# Designing a nanobody against UPF0441 protein SG0265

How does a binder grip a surface where greasy side chains lie next to backbone groups that need hydrogen-bond partners? That is the problem at this site on UPF0441 protein SG0265 from Sodalis glossinidius, where helices, strands and loops bring valine, leucine, methionine and tryptophan together with glutamine, threonine and glutamate. All structures and binding outcomes here are computed predictions, and none is measured in the laboratory.

Target sequence: MKRTKQINHASFRKHWRAYRMAPVALAVGAVFVLAGCEKSDENVSLYMNSDDCARANPSLSEQCTTAYNAAQQEAVKTAPKYASRADCVAEFGEEQCTQVPAQAGMAAESQHSGSMWMPLMAGYMMGRMMVGGYSQQPLFTSLAANSPARGQFVDARGRNYGASTSGRSMTVPKTALAPKPATTQTITRGGFGETVAKQNALRSSSATPHRTMGG

Starting nanobody: QVQLVESGGGLVQPGGSLRLSCAASGFSRYFSYRYTMGWFRQAPGQGLEAVAAIIVYYGLTYYADSVKGRFTISRDNSKNTLYLQMNSLRAEDTAVYYCAATRGPDFESLYNSDYWGQGTLVTVSS

Predicted complex (target, then binder):
């Protein structure tokens, strides 16, 4: 028990650092191009849900849930919005969209023209704040067959953070955790996917020699 | 087997308050993730009127204009119970109140809910 706990703690820290070092080597190639050698990088972890966060961080279970709920509330404000269910579903997939009112309060029988549609949050990014506590940002993905976001975590601005799986750690610019502007207008079908594709292409086209990592 | 059971109805004077409860059972674990729940009412000789609803996933709430500011919908996820706090009650609030739930992602889906309670009577009378 004591030996296993110490080994698990040391393995967790070593795995945590090794996990960050290994993904950082691959992600540094992509993120380095976009970050422009910025000094204000932050370490973050990505999770599909609060249960996965708590499983990876048993002593932080309450913080995992609080951050998840905060990310959900941020997603309501910042997620891409569509005028119709069909446009949202075309971008994110069946059962991946929900109705959002233009404002607080209910007018269900009269919401047909003022309603917007948005994707469900697929996960969240969680980073430690300097003054204690945690910062978080919602992450989205797409199940649509031809989406540039398919199987990837993307933020509300279309930046891609890699595979949509829990437990990855990475270094990101501090701006990745900054609050995004609230979405006040709907976008057309394909507009979010196009934004994701442009972000992906910008990273690829920067062809800096930094670096295929051995491996 | 999904069941919704309302309680809390009764006789109350104008200006009074009641809290309705809707105990939900038989839902899968996904009840609190992808369900929309709400309250409808039917006054004598009238059709069903939507009163309040909640999209559980984002916690987004909606109210009919006739009850906005007086009624509050809420949910206890640990008990799978939906509440309707009704304040400043008026004679026109007299109705049978029904709890409804659907797997639909919107309030329009709630009008065609697969799951309904049996109703609880609220009478507002001086």
């Amino acid at each position: 028990m004591k030996r296993t706990k110490q080994i698990n703690h040391a393995s967790f820290r070593k795995h945590w650092r090794a996990y960050r070092m290994a993904p950082v080597a691959l992600a540094v190639g992509a993120v380095f191009v976009l970050a422009g050698c910025e000094k204000s990088d932050e370490n973050v972890s990505l999770y599909m849900n609060s249960d996965d966060c708590a499983r990876a961080n048993p002593s932080l279970s309450e913080q995992c849930t609080t951050a998840y709920n905060a990310a959900q509330q941020e997603a309501v404000k910042t997620a891409p919005k569509y005028a119709s269910r069909a446009d949202c579903v075309a971008e994110f997939g069946e059962e991946q969209c929900t109705q959002v009112p233009a404002q607080a309060g209910m007018a269900a029988e009269s919401q047909h023209s003022g309603s917007m549609w948005m994707p469900l949050m697929a996960g969240y990014m969680m980073g430690r704040m300097m003054v204690g506590g945690y910062s978080q940002q919602p992450l989205f993905t797409s199940l649509a067959a031809n989406s540039p976001a398919r199987g990837q975590f993307v933020d509300a601005r279309g930046r891609n953070y890699g595979a949509s799986t829990s437990g990855r750690s990475m270094t990101v610019p501090k701006t990745a955790l900054a609050p995004k502007p609230a979405t006040t207008q709907t976008i057309t079908r394909g507009g979010f996917g196009e934004t994701v594709a442009k972000q992906n292409a910008l990273r690829s086209s920067s062809a800096t020699p930094h670096r295929t990592m051995g491996g | 087997q999904v069941q919704l059971v309302e309680s809390g109805g009764g006789l109350v004077q104008p200006g009074g308050s009641l809290r309705l409860s809707c105990a939900a059972s038989g839902f899968s674990r996904y009840f609190s993730y992808r369900y929309t729940m709400g309250w409808f009412r039917q006054a004598p000789g009238q059709g069903l009127e939507a009163v309040a609803a909640i999209i559980v996933y984002y916690g987004l709430t909606y109210y009919a204009d006739s009850v906005k500011g007086r009624f509050t919908i809420s949910r206890d996820n640990s008990k799978n119970t939906l509440y309707l706090q009704m304040n400043s009650l008026r004679a026109e609030d007299t109705a049978v109140y029904y709890c409804a739930a659907t797997r639909g992602p919107d309030f329009e889906s709630l009008y065609n809910s697969d799951y309904w309670g049996q109703g609880t009577l609220v009478t507002v009378s001086s």

Numbering runs sequentially along each chain and follows no antibody scheme. In the starting model, all three binding loops reach the target. Binder Arg34 in CDR1 hydrogen-bonds to the backbone of target Glu95. Binder Tyr57, Tyr58 and Leu60 in CDR2 meet a largely hydrophobic surface, while binder Pro105, Asp106 and Phe107 in CDR3 lie along the target strand containing Thr98 and Gln99. Each trial makes one or more swaps in the baseline, the best design so far.

Trial 1. The binder is changed by Y57V/Y58V/Y62Q, and the prediction is weaker binding. Binder Tyr57 and Tyr58 originally pack against target Leu120 and hydrogen-bond to the backbone of target Met121, while binder Tyr62 only grazes the site. Valine has neither tyrosine's reach nor its hydroxyl, which may be why the variant has no reliably modelled position on the target. With three simultaneous swaps, the blame cannot be divided.

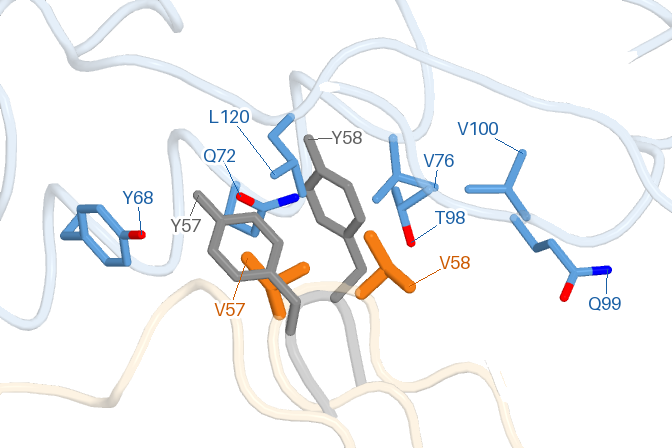
Binder swaps Y57V and Y58V, with old side chains in gray, new ones in orange and target residues, including Tyr68, Gln72 and Leu120, in blue. The close-ups each come from a single predicted structure, whose polar contacts are dashed; the text counts only contacts that most of the models share.

Trial 2. Carrying R34F/I55R/Y58L, the binder is predicted to bind less well than the baseline. Phenylalanine cannot supply a side-chain hydrogen bond to target Glu95, arginine brings bulk and charge near target Thr98 and Gln99, and leucine removes a well-packed ring. Any of these could contribute, but the new complex is too uncertain to interpret. The starting design remains the baseline.

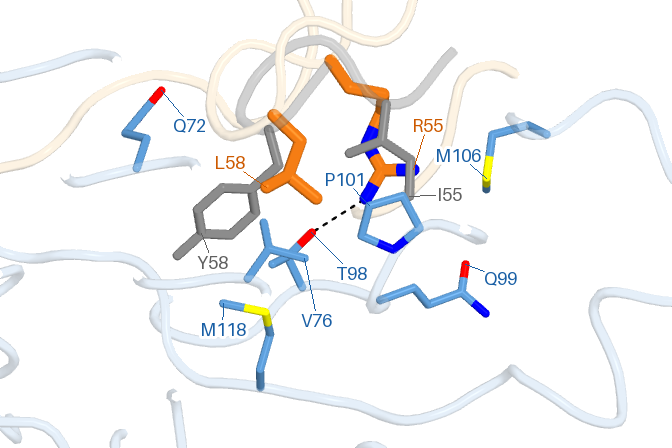
Binder swaps Y58L and I55R, with target residues including Val76, Thr98 and Gln99.

Trial 3. If the binder is given S113A, it is expected to bind the target better. Neither serine nor alanine at this CDR3 position keeps a contact with the target, so the contacts do not explain the gain. The binder's placement shifts, suggesting an indirect effect through the loop. S113A joins the baseline.

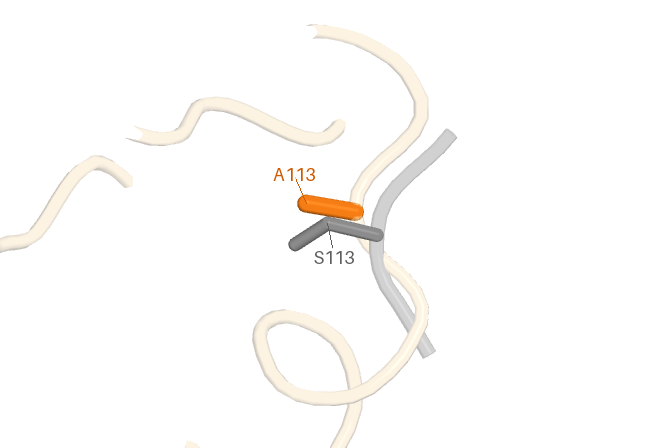
Binder swap S113A, with no target residue close enough to draw.

Trial 4. The swaps are Y57I/Y58L/E108K, and a large loss of predicted binding follows. Binder Glu108 has no lasting target contact to lose. In contrast, binder Tyr57 hydrogen-bonds to target Tyr68, and binder Tyr58 to the backbone of target Pro119 and Met121. No dependable arrangement emerges, plausibly because purely aliphatic side chains cannot make those bonds, though the charge reversal may also matter.

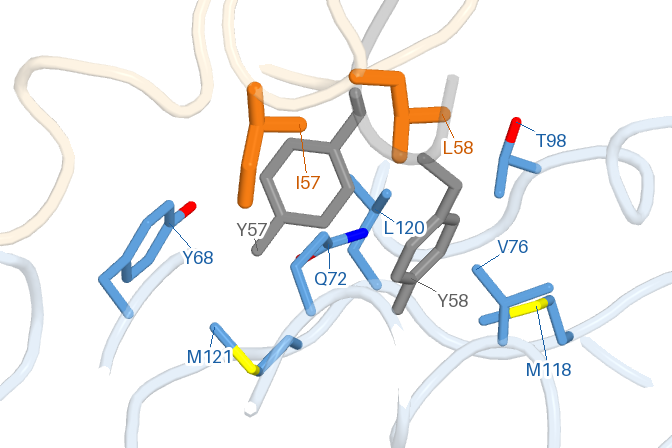
Binder swaps Y58L and Y57I, with target residues including Tyr68, Leu120 and Met121.

Trial 5. With P105A, the binder falls below the baseline in predicted binding. Alanine keeps the backbone hydrogen bonds to target Thr98 and Gln99 but loses proline's packing against target Trp117. As the binder shifts, its Leu60 leaves target Val76, its Arg34 meets target Leu120, and its Arg103 forms a salt bridge with target Glu95. Lost packing or a looser loop may outweigh those gains, and the swap is dropped.

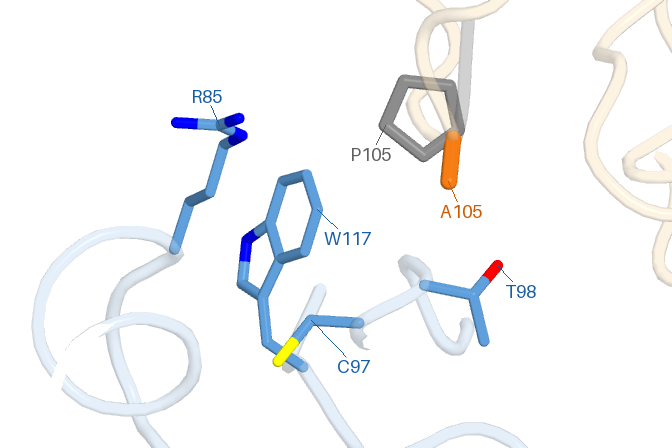
Binder swap P105A, with target Arg85, Cys97, Thr98 and Trp117.

Trial 6. Given F107S, the binder is expected to bind slightly better. This position hydrogen-bonds to target Gln99 through its backbone, which serine does too, so the ring appears dispensable. The complex shifts and binder Pro105 stops packing against target Thr98, but nothing in the contacts accounts for the small gain. F107S is carried forward.

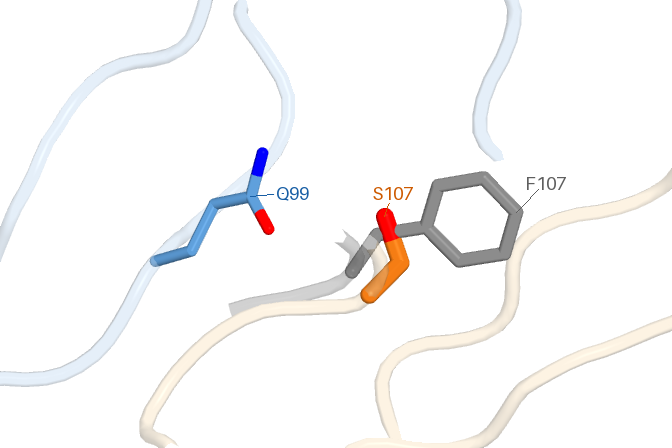
Binder swap F107S, with target Gln99.

Trial 7. The binder is changed by P105N, with essentially no net effect on predicted binding. Asparagine preserves the backbone bonds and packs against target Thr98 instead of Trp117. Binder Asp65 reaches target Ser110 and binder Arg103 pairs with target Glu95, while binder Tyr57 loses its bond to target Tyr68 and its packing against target Met121. Since asparagine is tolerated, losing proline's rigidity or its Trp117 contact seems insufficient to explain the alanine result. The baseline keeps proline.

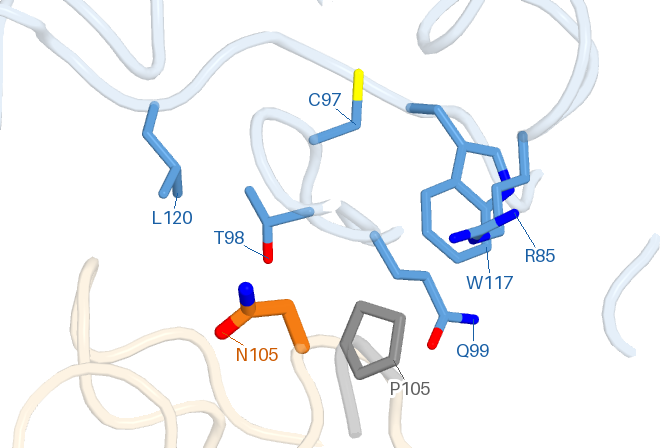
Binder swap P105N, with target residues including Thr98, Gln99 and Trp117.

Trial 8. Carrying R29Y/Y58L/T61S, the binder is greatly impaired in predicted binding. The swaps remove the charge that pairs binder Arg29 with target Asp51, take away the binder's Tyr58 ring, and trim its Thr61, which only brushes target Met106. The variant cannot be placed with confidence. Y58L recurs in losing combinations, making it a suspect, although this trial does not isolate it.

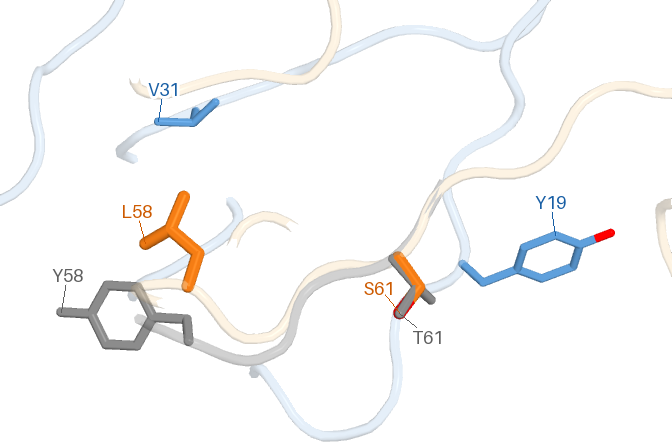
Binder swaps Y58L and T61S, with the old binder overlaid on the new pose and target Tyr19 and Val31 drawn.

Trial 9. If the binder is given R34F/Y57E/Y62N, it is expected to bind far worse. In the baseline, binder Arg34 is only at the fringe of contact, but binder Tyr57 rests on target Leu120 and Met121, and binder Tyr62 on target Gln99 and Pro101. Removing both rings and putting a carboxylate beside hydrophobic residues is probably costly, though there is no trustworthy new structure to show it.

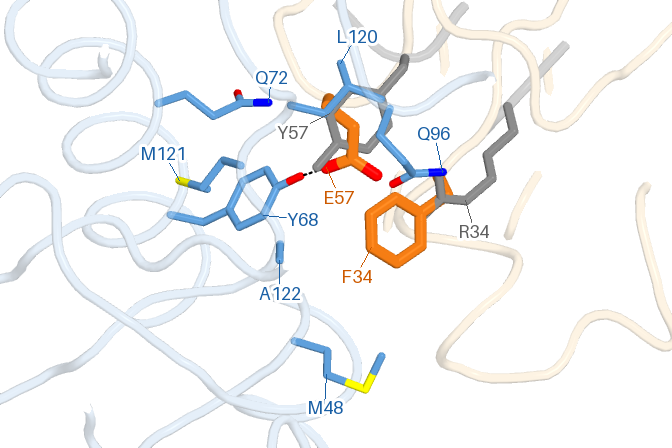
Binder swaps Y57E and R34F, with target residues including Tyr68, Gln96, Leu120 and Met121.

Trial 10. The swaps are R29E/D106L/S107T, and predicted binding weakens. The salt bridge from binder position 29 to target Asp51 disappears, and the binder docks differently. Where its Asp106 lay against target Gln99 and Trp117, leucine meets target Gln99, Pro101, Met106 and Ser110. Binder residue 107, now threonine, leaves target Gln99 to bond with target Ser110 and Gln111. New contacts need not add up to a better interface, and the baseline stands.

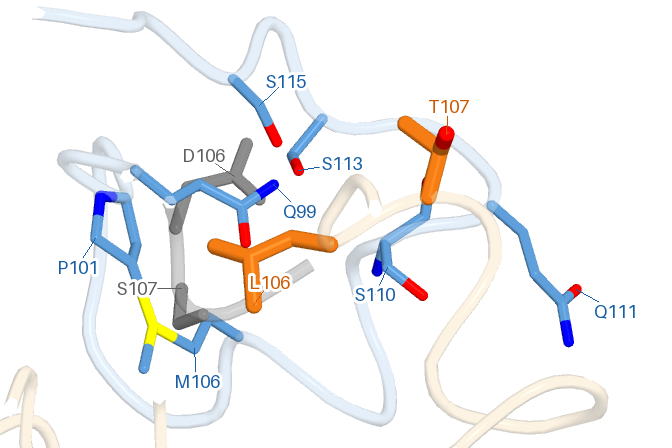
Binder swaps D106L and S107T, with the old binder overlaid on the new pose and target residues including Gln99, Ser110 and Gln111.

Trial 11. With Y33I, the binder is about level with the baseline in predicted binding. Neither side chain at this CDR1 position holds on to the target. A shift brings binder Arg34 against target Leu120, and lets binder Tyr62 hydrogen-bond to target Gln99 and binder Arg103 pair with target Glu95. These additions yield no clear benefit, so the swap is not kept.

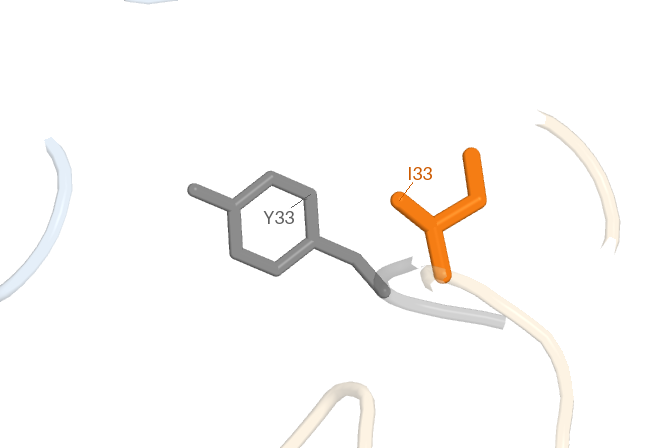
Binder swap Y33I, with no target residue close enough to draw.

Trial 12. Given Y57W, the binder is expected to bind far worse. This single swap is enough to leave it without a convincing docked position. Tryptophan is aromatic, but it is larger than tyrosine and lacks the hydroxyl. The likely lesson is that the space by target Tyr68, Leu120 and Met121 calls for a particular shape and hydrogen-bond geometry.

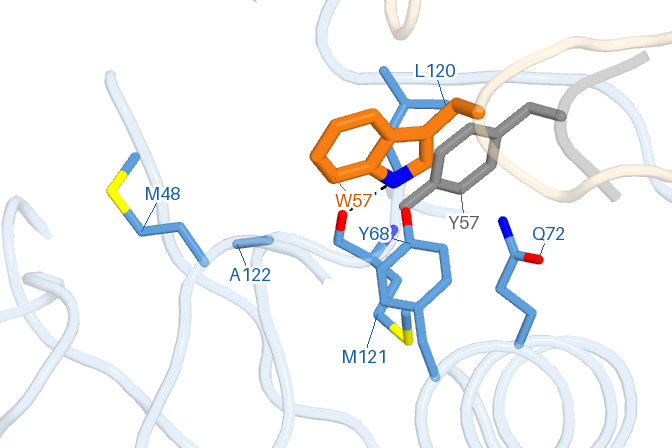
Binder swap Y57W, with target residues including Tyr68, Gln72, Leu120 and Met121.

Trial 13. The binder is changed by Y58L alone, and predicted binding drops sharply. Tyrosine here lies between target Gln72, Ala75 and Val76 on the helix and target Thr98, Met118 and Leu120 on the strands, while bonding to the target backbone. Leucine gives no reliable complex, presumably because it can neither span that space nor make those bonds. This swap could by itself account for the losses in trials 2, 4 and 8, though that does not clear its companions.

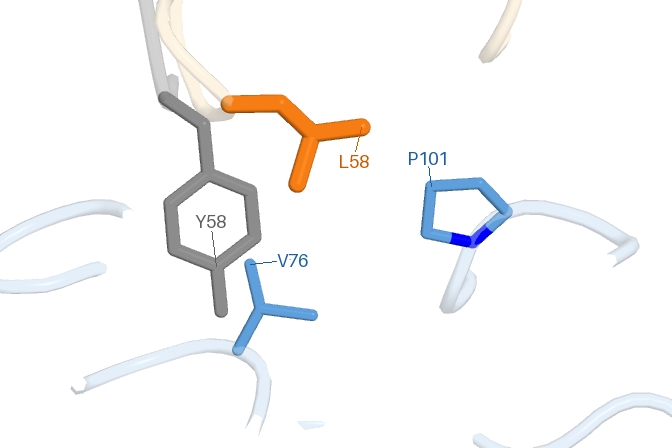
Binder swap Y58L, with the old binder overlaid on the new pose and target Val76 and Pro101 drawn.

Trial 14. Carrying Y57K, the binder is predicted to bind much more weakly than the baseline. Lysine can donate hydrogen bonds, but it offers target Leu120 and Met121 a flexible, charged chain in place of a flat ring, and the binder's placement becomes uncertain. Valine, isoleucine, glutamate, tryptophan and lysine here all appear in losing designs, consistent with a need for tyrosine's pairing of ring and hydroxyl.

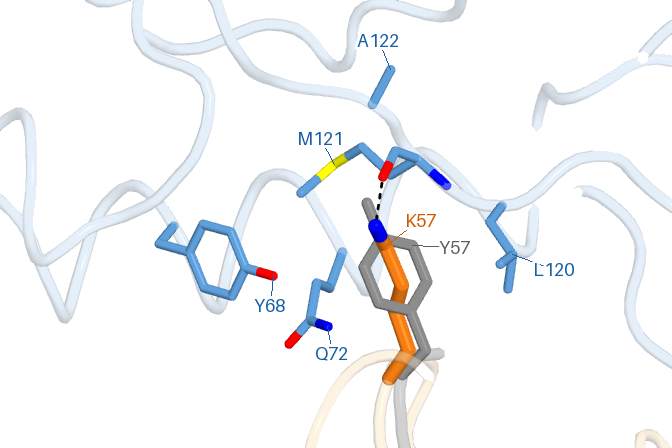
Binder swap Y57K, with the old binder overlaid on the new pose and target residues including Tyr68, Leu120 and Met121.

Trial 15. If the binder is given P105N/S107Y/E108D, it is expected to bind slightly better. The backbone bonds along the strand persist. Binder Asn105 packs against target Thr98 instead of Trp117, binder Tyr107 adds packing against target Gln99, and binder Asp108 just reaches that glutamine. Binder Arg103 gains its salt bridge with target Glu95, while binder Tyr57 loses packing against target Met121. P105N alone is neutral, so the gain may come from the other swaps or from the combination. All three enter the baseline.

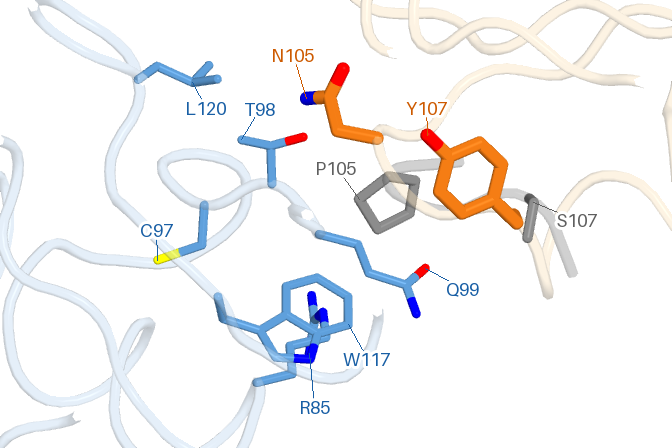
Binder swaps P105N and S107Y, with target residues including Thr98, Gln99 and Trp117.

Trial 16. The swaps are Y30G/Y33I/Y35L, and predicted binding improves. None of these CDR1 tyrosines has a persistent target contact, and of their replacements only Ile33 skims target Leu120. The binder shifts, however, so that its Arg34 packs against target Glu95 and forms a salt bridge with it, and its Tyr57 again rests on target Met121. A less bulky loop may let these residues settle, but no single swap can be credited. The set is carried forward.

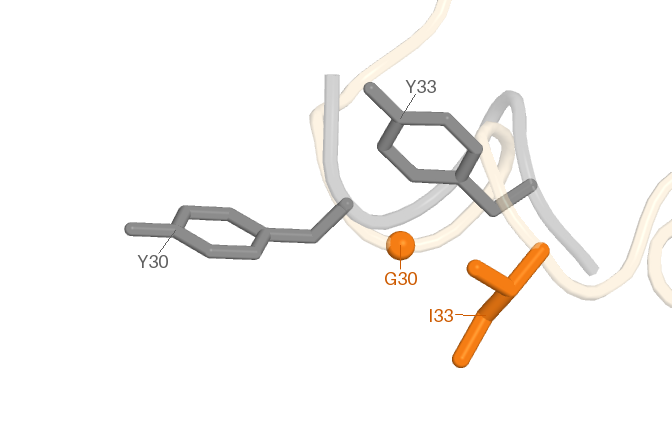
Binder swaps Y33I and Y30G, with no target residue close enough to draw.

Trial 17. Carrying I33M/N105M/D108Q, the binder is roughly unchanged in predicted binding. Its Met33 has no stable contact, its Met105 repeats asparagine's interactions, and its Gln108 hydrogen-bonds to target Gln99. Binder Tyr58 gains packing against target Met121, and binder Tyr62 bonds to the backbone of target Val100. Meanwhile, binder Arg34 loses its hold on target Glu95, and binder Tyr57 its bond to target Tyr68. Gains and losses appear to cancel, and the baseline stays.

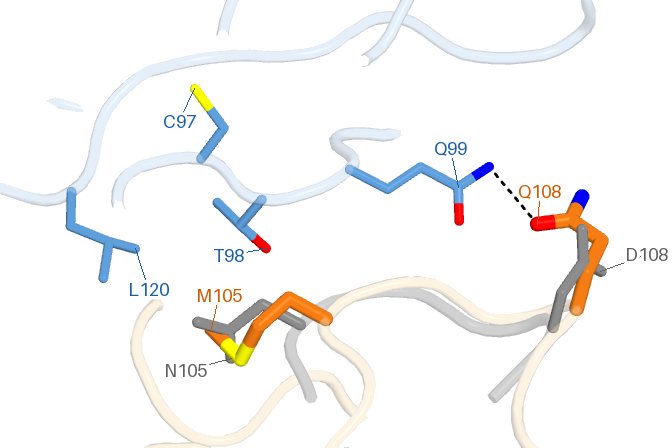
Binder swaps N105M and D108Q, with target Cys97, Thr98, Gln99 and Leu120.

The best design overall is that of trial 16, which differs from the start by Y30G/Y33I/Y35L/P105N/F107Y/E108D/S113A. It is predicted to bind far better than the starting nanobody, and its interface is modelled with moderate confidence.

Final nanobody: QVQLVESGGGLVQPGGSLRLSCAASGFSRGFSIRLTMGWFRQAPGQGLEAVAAIIVYYGLTYYADSVKGRFTISRDNSKNTLYLQMNSLRAEDTAVYYCAATRGNDYDSLYNADYWGQGTLVTVSS

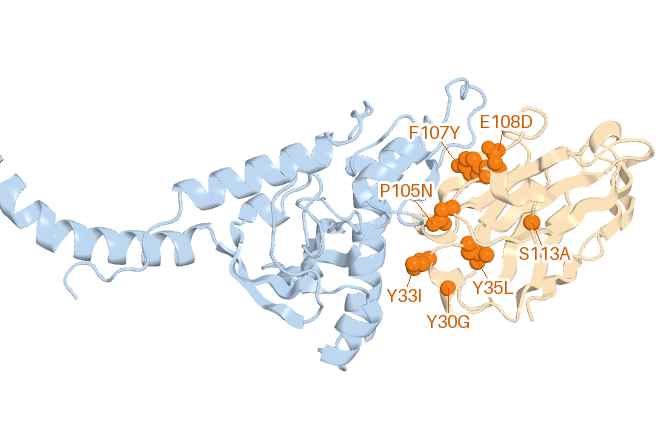
The whole final complex, with the target in pale blue, the binder in pale orange and side chains that differ from the start as orange spheres.

Against this target, the predictions favor above all tyrosines at binder positions 57 and 58, which combine hydrophobic packing around target Leu120 with hydrogen bonds to the nearby target backbone. Beside them, binder Leu60 covers target Val76, Val100, Pro101 and Ala104, a natural setting for a hydrophobic side chain, although no trial tests it.

Binder positions 105 to 107 hold the target strand at Thr98 and Gln99 largely through backbone bonds and allow more variety. Position 105 accepts proline, asparagine and, in combination, methionine, while position 107 accepts serine or an aromatic ring. The favored design also keeps binder Asp106 against target Gln99 and Trp117, and a positive charge at binder position 34 facing target Glu95. Alanine at binder position 113 and the smaller CDR1 side chains, taken as a group, seem to help indirectly.

The predictions argue against replacing either central tyrosine, against alanine at binder position 105, and against judging a swap by an added contact alone: the salt bridge from binder Arg103 to target Glu95 appears in worse, unchanged and slightly better designs alike.